# Substitutions in a minibinder against a DUF1311 domain-containing protein

The target is a DUF1311 domain-containing protein from Hymenobacteraceae.

Target sequence: MIQTRRALFLGFFIIFTFSTRAQTVTEFNGIDRHYQTCLDKGSNMLNCFQGYYYQMDSLLNVVYNNLRHPLNLLEKAALKKEQLNWLARRDAYFKEVDTALAAENKDGFAGSDSRMIAFDDKARFVRKRVEELLIKLAESQKHQSK

Starting binder sequence: MAALRRLYRFVRRRAPRPGRSGRARRFFFRMFLRWFLAFLRRRGRRATEAELRRSYEELLALPGDDYDRIFRRFAR

Here is the predicted structure of the unmutated complex.
């Protein structure tokens, strides 16, 4: 029991590597390609939209941590404040999307279609932030190299 | 109307181009039809299959966000 836990912990430690900018840009583009490939199958469509949202949300966390890691204390605090402000904007936007979904249901439009559109809208909002942070990450690496 | 415009932007953004998956094309066309037929029913309007297909093709080919161009065909 205890040795099994130690072996798993050491395995996780080896797997925990920070993604580089090149790796995260590759993953960003790969998520978009996977999404289009999923949609092109023409079946299990809701699964495609949900997966796309979750993959972009997960990548956001990875890119944020990569950007944060080499920063000094003041820079970490500034980035955290900016990210908290973005999370507030995200929450407001997601409420707007959910309000539109509720209005569509009252108008008699199909609920499953509305959910797919809502997931796509939310994913695109998150994707925009991932893209912004990737640009910041590239700028951070320029300053370190120069 | 806001709902219909959101659907149209979504379909234009995600529908596959001609020559791609037939299943995906049928899925997005059926989605368009569900919403467009609901719109027509509220206005007491009907459309032939040819008119519905043309409206869908026009949506995909629109040069901008002038979705009212598609609706004008069904005006009095």
């Amino acid at each position: 029991m205890i040795q099994t836990r130690r072996a798993l912990f050491l395995g996780f430690f080896i797997i925990f590597t920070f993604s580089t900018r090149a790796q995260t840009v590759t993953e960003f583009n790969g998520i978009d390609r996977h999404y289009q490939t999923c949609l092109d199958k023409g079946s299990n469509m809701l699964n495609c939209f949900q997966g796309y949202y979750y993959q972009m949300d997960s990548l956001l966390n990875v890119v944020y941590n990569n950007l944060r890691h080499p920063l000094n204390l003041l820079e970490k605090a500034a980035l955290k404040k900016e990210q908290l402000n973005w999370l507030a904007r995200r929450d407001a936007y997601f409420k707007e999307v959910d309000t539109a979904l509720a209005a569509e249901n009252k108008d008699g439009f199909a609920g499953s279609d509305s959910r797919m559109i809502a997931f796509d809208d939310k994913a695109r909002f998150v994707r925009k932030r991932v893209e912004e942070l990737l640009i910041k990450l590239a700028e951070s690496q320029k300053h370190q190299s120069k | 109307m806001a709902a219909l415009r959101r659907l149209y932007r979504f379909v234009r953004r995600r529908a596959p181009r001609p020559g791609r998956s037939g299943r995906a094309r049928r899925f997005f066309f059926r989605m368009f039809l569900r919403w467009f037929l609901a719109f027509l029913r509220r206005r007491g309007r009907r459309a032939t299959e040819a008119e519905l297909r043309r409206s869908y093709e026009e949506l995909l080919a629109l040069p901008g966000d002038d979705y009212d161009r598609i609706f004008r065909r069904f005006a009095r």

All structures and binding outcomes here come from computation, and none has been measured.

(1) The binder substitutions P16A/A38L outperform the starting design in silico. In the binder's second helix, Leu38 lies against target Phe109 as Ala38 did, and its larger nonpolar side chain plausibly suits the aromatic ring better. Pro16, in the first helix, only grazed target Asp40, and Ala16 makes no lasting contact. Binder Phe10 also picks up target Met116 and binder Arg17 picks up target Gln36, while binder Arg14 loses target Leu39. Neither substitution can be credited alone, and the pair becomes the parent sequence.

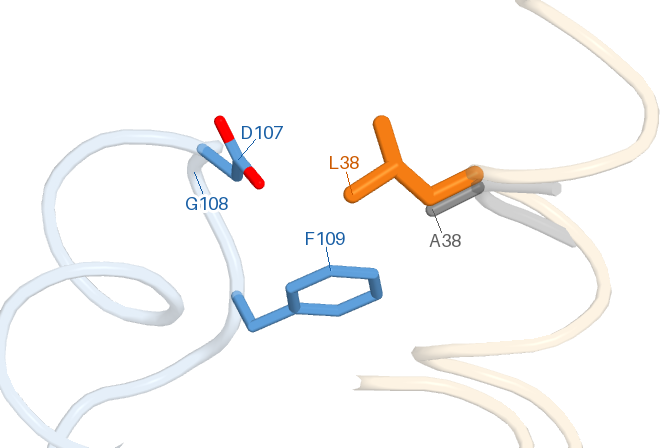
A38L beside target Asp107, Gly108 and Phe109, with the old side chain gray, the new one orange and target residues blue. Throughout, dashed lines are the polar contacts of just the one model drawn; the description keeps to bonds found in a majority of the models.

(2) R14Y/R17Y leaves predicted affinity about the same. Binder Arg14, in the first helix, forms a salt bridge with target Asp120 but sits near the like charge of target Arg124. Tyr14 hydrogen-bonds to both, keeps the bond to target Tyr35, and adds packing against target Leu39 and Phe49. In the following loop, Tyr17 rests on target Gln36 as arginine did. The new contacts may simply offset the lost salt bridge. The parent sequence is retained.

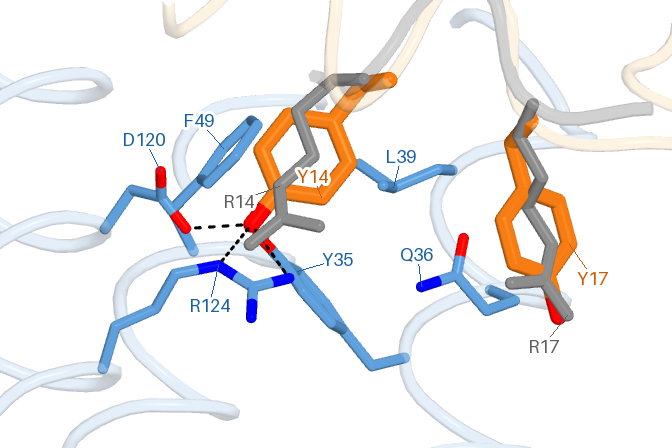
R14Y/R17Y with target Tyr35, Gln36, Leu39, Phe49, Asp120 and Arg124.

(3) R13Y/M31F/R42L is strongly disfavored by the calculation. No reliable binding pose emerges, so only the old contacts can be read. Binder Arg13 pairs with target Asp120 and Asp121, Met31 lies against target Asp113, Met116 and Ile117, and Arg42 hydrogen-bonds to the backbone of target Asp107. Removing positive charge opposite an acidic surface is a likely cost, and a rigid ring may fit poorly at position 31, but these effects cannot be separated. The candidate is discarded.

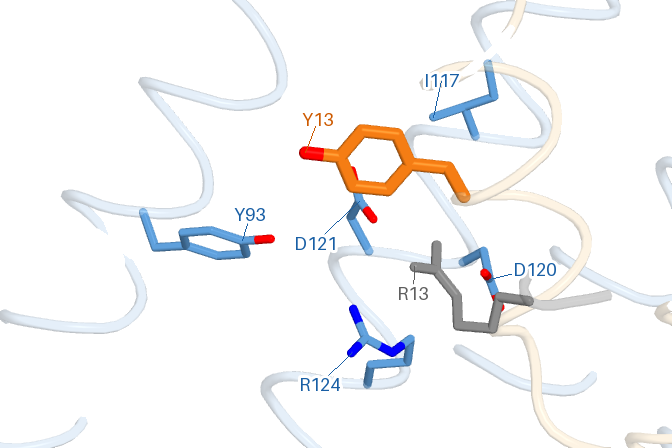
R13Y, overlaid on the parent's pose, with target Tyr93, Ile117, Asp120, Asp121 and Arg124.

(4) R6L/F10W/R14L gives a large predicted loss, again without a dependable pose. All of these positions lie along one face of the binder's first helix. Leucine cannot reproduce the salt bridges from Arg6 to target Glu104 and Asp121, or from Arg14 to target Asp120. Phe10 sits among target Phe49, Met116, Ile117 and Asp120, where tryptophan may be too bulky. The parent sequence stands.

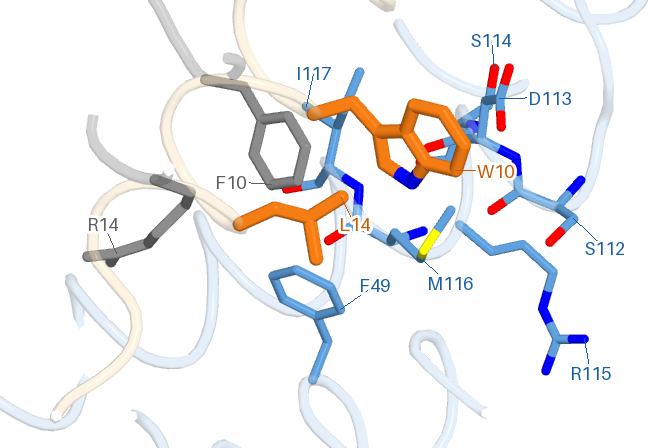
R14L and F10W, overlaid on the parent's pose, with target Phe49 and the stretch from Ser112 to Ile117.

(5) With F10Y/R42H, predicted affinity is far lower. The calculation cannot place this binder with confidence. Tyr10 would bring a hydroxyl into the largely nonpolar site that Phe10 occupies, and the shorter His42 may not reach the backbone of target Asp107. Either could be responsible, and neither is kept.

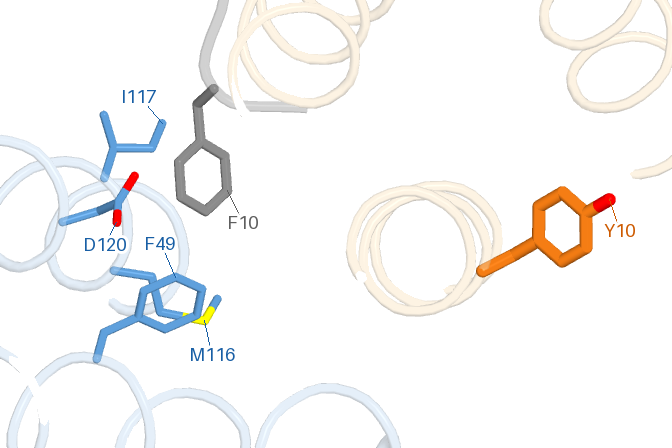
F10Y, overlaid on the parent's pose, with target Phe49, Met116, Ile117 and Asp120.

(6) F10M/A24M underperforms by a wide margin in silico. Its pose is also unresolved. Met10 remains hydrophobic but lacks the flat ring that meets target Phe49, Met116 and Ile117. Ala24, in the binder's second helix, only skims target Leu39, Asp40 and Gly42, and a longer side chain might crowd them. The parent sequence is unchanged.

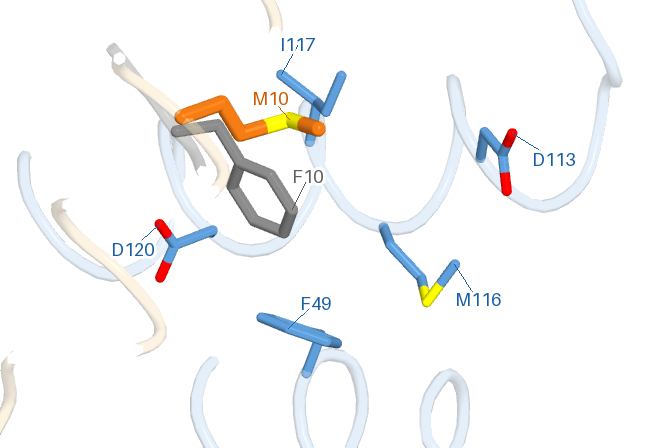
F10M, overlaid on the parent's pose, with target Phe49, Asp113, Met116, Ile117 and Asp120.

(7) R23Q/F28H/M31K is predicted to destabilize the complex severely. No credible pose remains. In the parent's second helix, Arg23 hydrogen-bonds to the backbone of target Lys41, Phe28 contacts target Met45 and Phe49, and Met31 reaches target Met116 and Ile117. Histidine and lysine would set polar groups against this hydrophobic surface, a plausible penalty even with target Asp113 near position 31. The candidate is dropped.

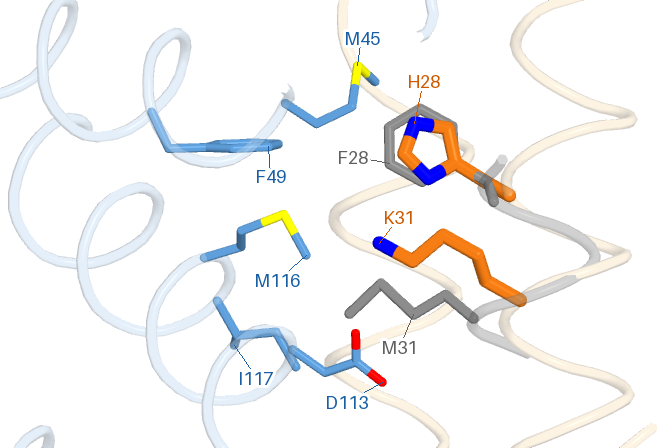
M31K and F28H, overlaid on the parent's pose, with target Met45, Phe49, Asp113, Met116 and Ile117.

(8) R6M/R23E/W35H produces no clear predicted gain or loss. Binder Met6 gives up the salt bridges to target Glu104 and Asp121 and instead nestles against target Val97, Leu101 and Ile117. Glu23 loses the bond to the backbone of target Lys41. His35, in the second helix, preserves tryptophan's contact with target Phe109 and its hydrogen bond to target Asp113, but no longer reaches Glu104 or Ile117. The new hydrophobic packing may compensate, which suggests that position 6 need not be charged. The parent sequence is retained.

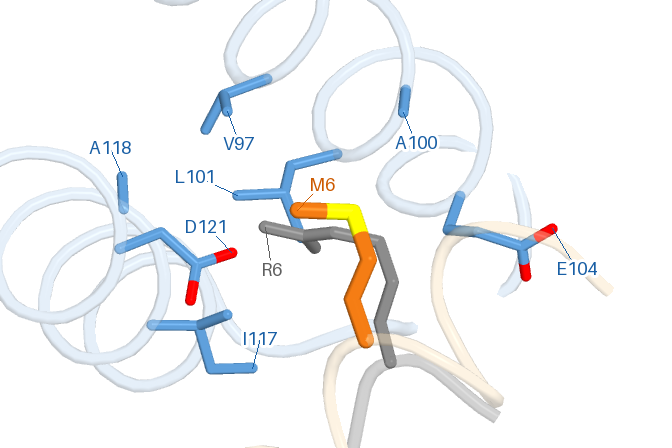
R6M with target Val97, Ala100, Leu101, Glu104, Ile117, Ala118 and Asp121.

(9) For L7M/R14H/R23K, predicted affinity is higher. The main change in contacts is at binder position 14. Histidine replaces the salt bridge to target Asp120 with a hydrogen bond, packs against target Tyr35, Leu39 and Phe49, and removes the like-charge approach to target Arg124. Met7 brushes target Ile117 much as leucine did, and Lys23 loses the backbone bond to target Lys41. His14 is a plausible contributor, although it is not isolated and tyrosine made similar contacts in candidate 2 without a gain. This candidate becomes the parent sequence.

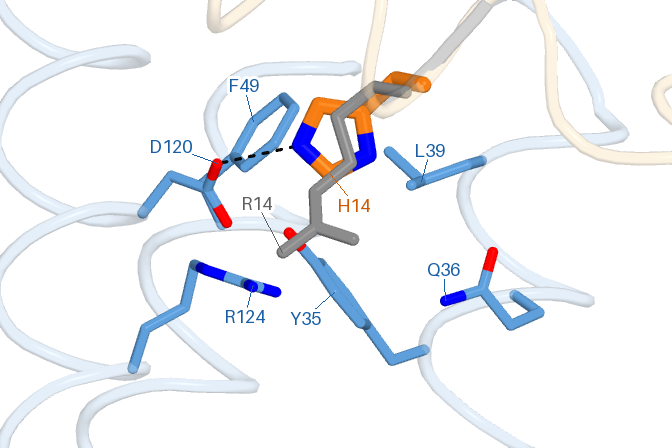
R14H with target Tyr35, Gln36, Leu39, Phe49, Asp120 and Arg124.

(10) Y8F/F71Y/R72A is favored by the calculation. Position 8 lies in the binder's first helix and positions 71 and 72 in its fourth, and none keeps in contact with the target before or after substitution. The contacts therefore do not explain the result, though an effect on the binder's own fold is possible. The substitutions all pass into the parent sequence.

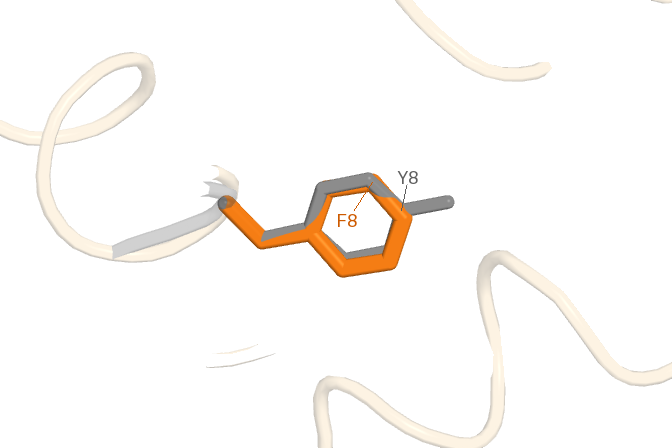
Y8F, with no target residue near enough to be drawn.

(11) H14Q/R17Y performs on a par with the parent sequence in silico. Binder Gln14 hydrogen-bonds to target Tyr35 and Asp120 and still touches Phe49, but loses the histidine's packing on Tyr35 and Leu39. Tyr17 stays against target Gln36 without arginine's hydrogen bond. A neutral hydrogen-bonding side chain thus appears acceptable at position 14 even without a ring. Neither substitution is carried forward.

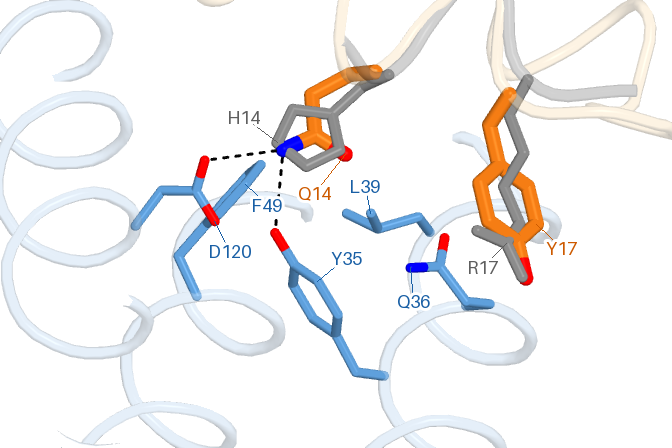
H14Q/R17Y with target Tyr35, Gln36, Leu39, Phe49 and Asp120.

(12) R6E/F27Q/M31A brings a large predicted loss. Binder Glu6 forfeits the salt bridges and places a negative charge near target Asp121. In the second helix, Gln27 keeps target Met45 and adds Gly42 but loses Met116, while Ala31 loses target Ile117 and scarcely reaches Asp113. Binder Trp35 also loses its packing on target Phe109 and its bond to Asp113. Charge repulsion and thinner hydrophobic packing probably combine, since uncharged Met6 was tolerated in candidate 8. The candidate is set aside.

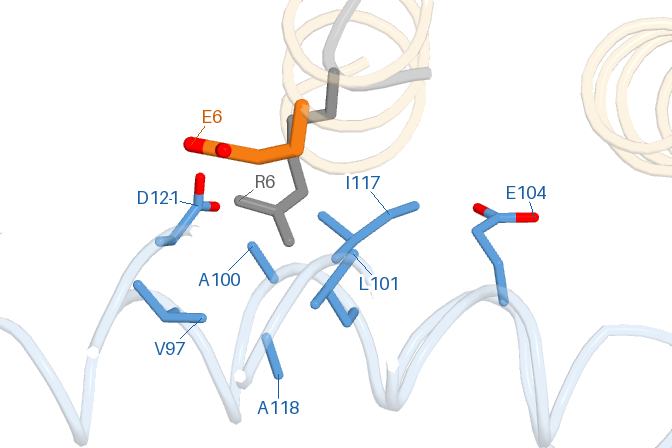
R6E with target Val97, Ala100, Leu101, Glu104, Ile117, Ala118 and Asp121.

(13) The calculation shows little preference between R17K/M31I and the parent sequence. Binder Lys17 lies against target Gln36 without the hydrogen bond, and Ile31 keeps target Asp113 but loses Ile117. Set beside the candidates with phenylalanine, lysine or alanine at position 31, this suggests that a medium-sized aliphatic residue suits the site, although each of those carried other substitutions. The parent sequence stays.

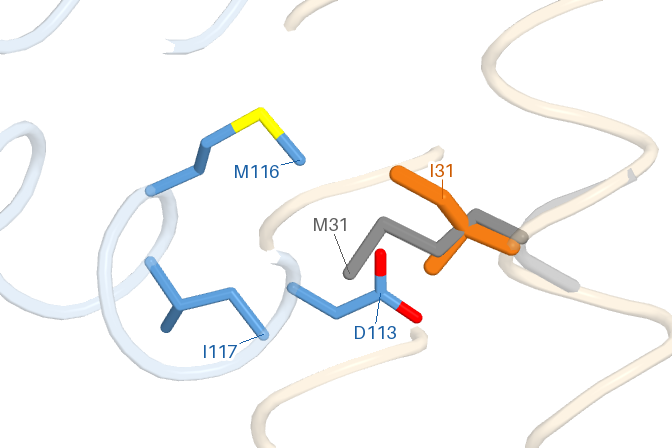
M31I with target Asp113, Met116 and Ile117.

(14) F10V/A24W is heavily disfavored by the calculation. Binder Val10 retains only target Ile117, losing Phe49, Met116 and Asp120. Trp24 reaches target Gln36 and Leu39, but binder His14 loses Leu39 and Phe49, and binder Arg17 loses its bond to Gln36. Valine likely underfills the site, and tryptophan may disturb its neighbors. The pair is not kept.

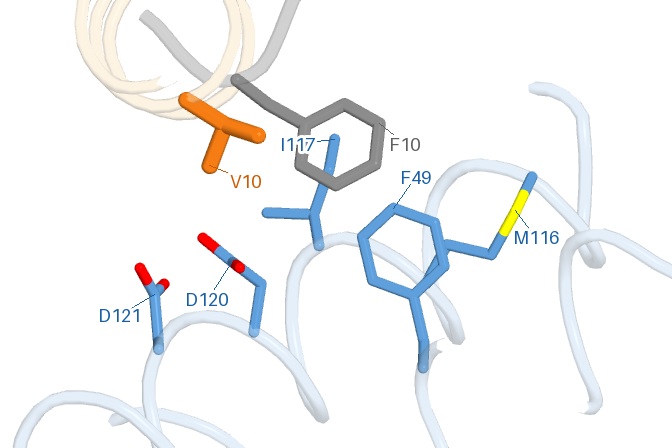
F10V with target Phe49, Met116, Ile117, Asp120 and Asp121.

(15) Predicted affinity is much lower for H14Y/R45V/R46F. Binder Tyr14 hydrogen-bonds to target Tyr35, Asp120 and Arg124 but lacks histidine's contact with Phe49, and binder Arg13 loses its salt bridge to target Asp121. Positions 45 and 46, in a binder loop, have no sustained target contact in either form. Because Tyr14 was tolerated in candidate 2, the contacts explain the size of this loss poorly. Replacing exposed arginines with hydrophobic residues may alter the loop or reduce attraction to the acidic target surface. The parent sequence is retained.

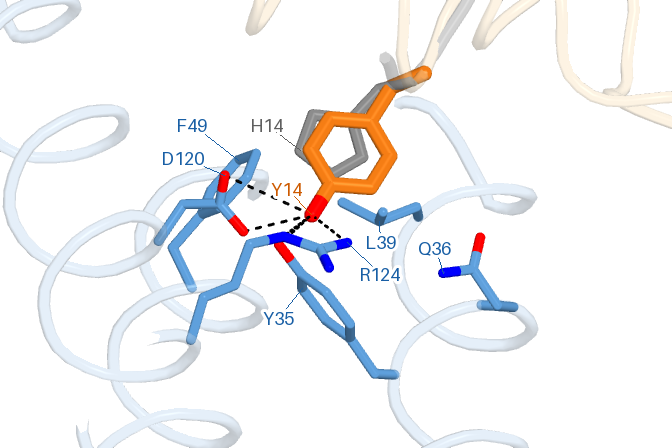
H14Y with target Tyr35, Gln36, Leu39, Phe49, Asp120 and Arg124.

(16) L4I/R17Y/Y56F leaves the predicted stability of the complex essentially unchanged. Binder positions 4 and 56, in the first and third helices, make no persistent contact with the target. Tyr17 again trades the hydrogen bond to target Gln36 for packing alone, consistent with a permissive loop position. The candidate is not adopted.

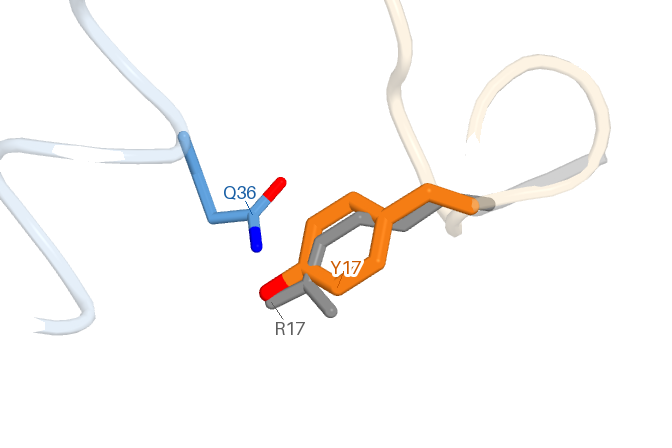
R17Y with target Gln36.

The best design is candidate 10, which combines P16A/A38L, L7M/R14H/R23K and Y8F/F71Y/R72A. It far outperforms the starting design in silico, and its interface is modelled with confidence.

Final binder sequence: MAALRRMFRFVRRHAARPGRSGKARRFFFRMFLRWFLLFLRRRGRRATEAELRRSYEELLALPGDDYDRIYARFAR

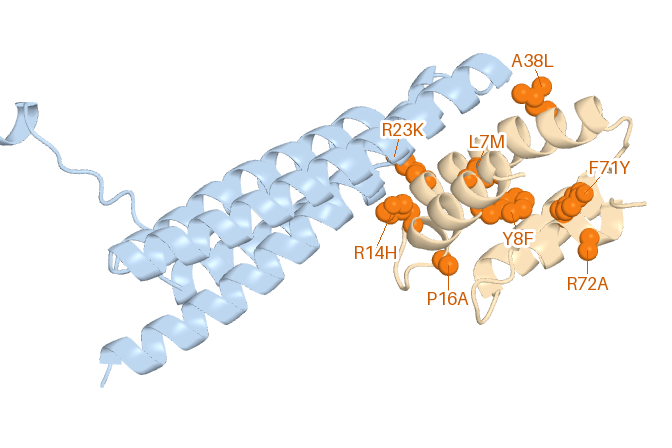
The whole final complex, with the target pale blue, the binder pale orange and side chains that differ from the start as orange spheres.

The predictions favor a binder that covers the target's hydrophobic surface and meets the surrounding acids with positive charge. Binder Phe10 is central, facing target Phe49, Met116 and Ile117. Every candidate that replaces it fares far worse, though it is never changed alone. Phe27, Phe28 and methionine or isoleucine at position 31 extend this nonpolar cover toward target Met45, while Trp35 and Leu38 lie on target Phe109. Position 14 suits a side chain that both packs on target Phe49 and hydrogen-bonds to target Asp120, as histidine does.

Around this core, the favored design pairs binder Arg6 with target Glu104 and Asp121, Arg13 with Asp120 and Asp121, Arg20 with Asp40, and Arg34 with Asp113, while Arg42 bonds to the backbone of Asp107. Binder positions 17 and 23 appear flexible, and methionine at 6 and histidine at 35 are tolerated together. With the caveat that the substitutions come in groups, the predictions argue against an acid at position 6, polar residues at 27 and 28, bulk at 24, and a tiny, charged or aromatic side chain at 31. They also disfavor removing the arginines at 13, 42, 45 and 46.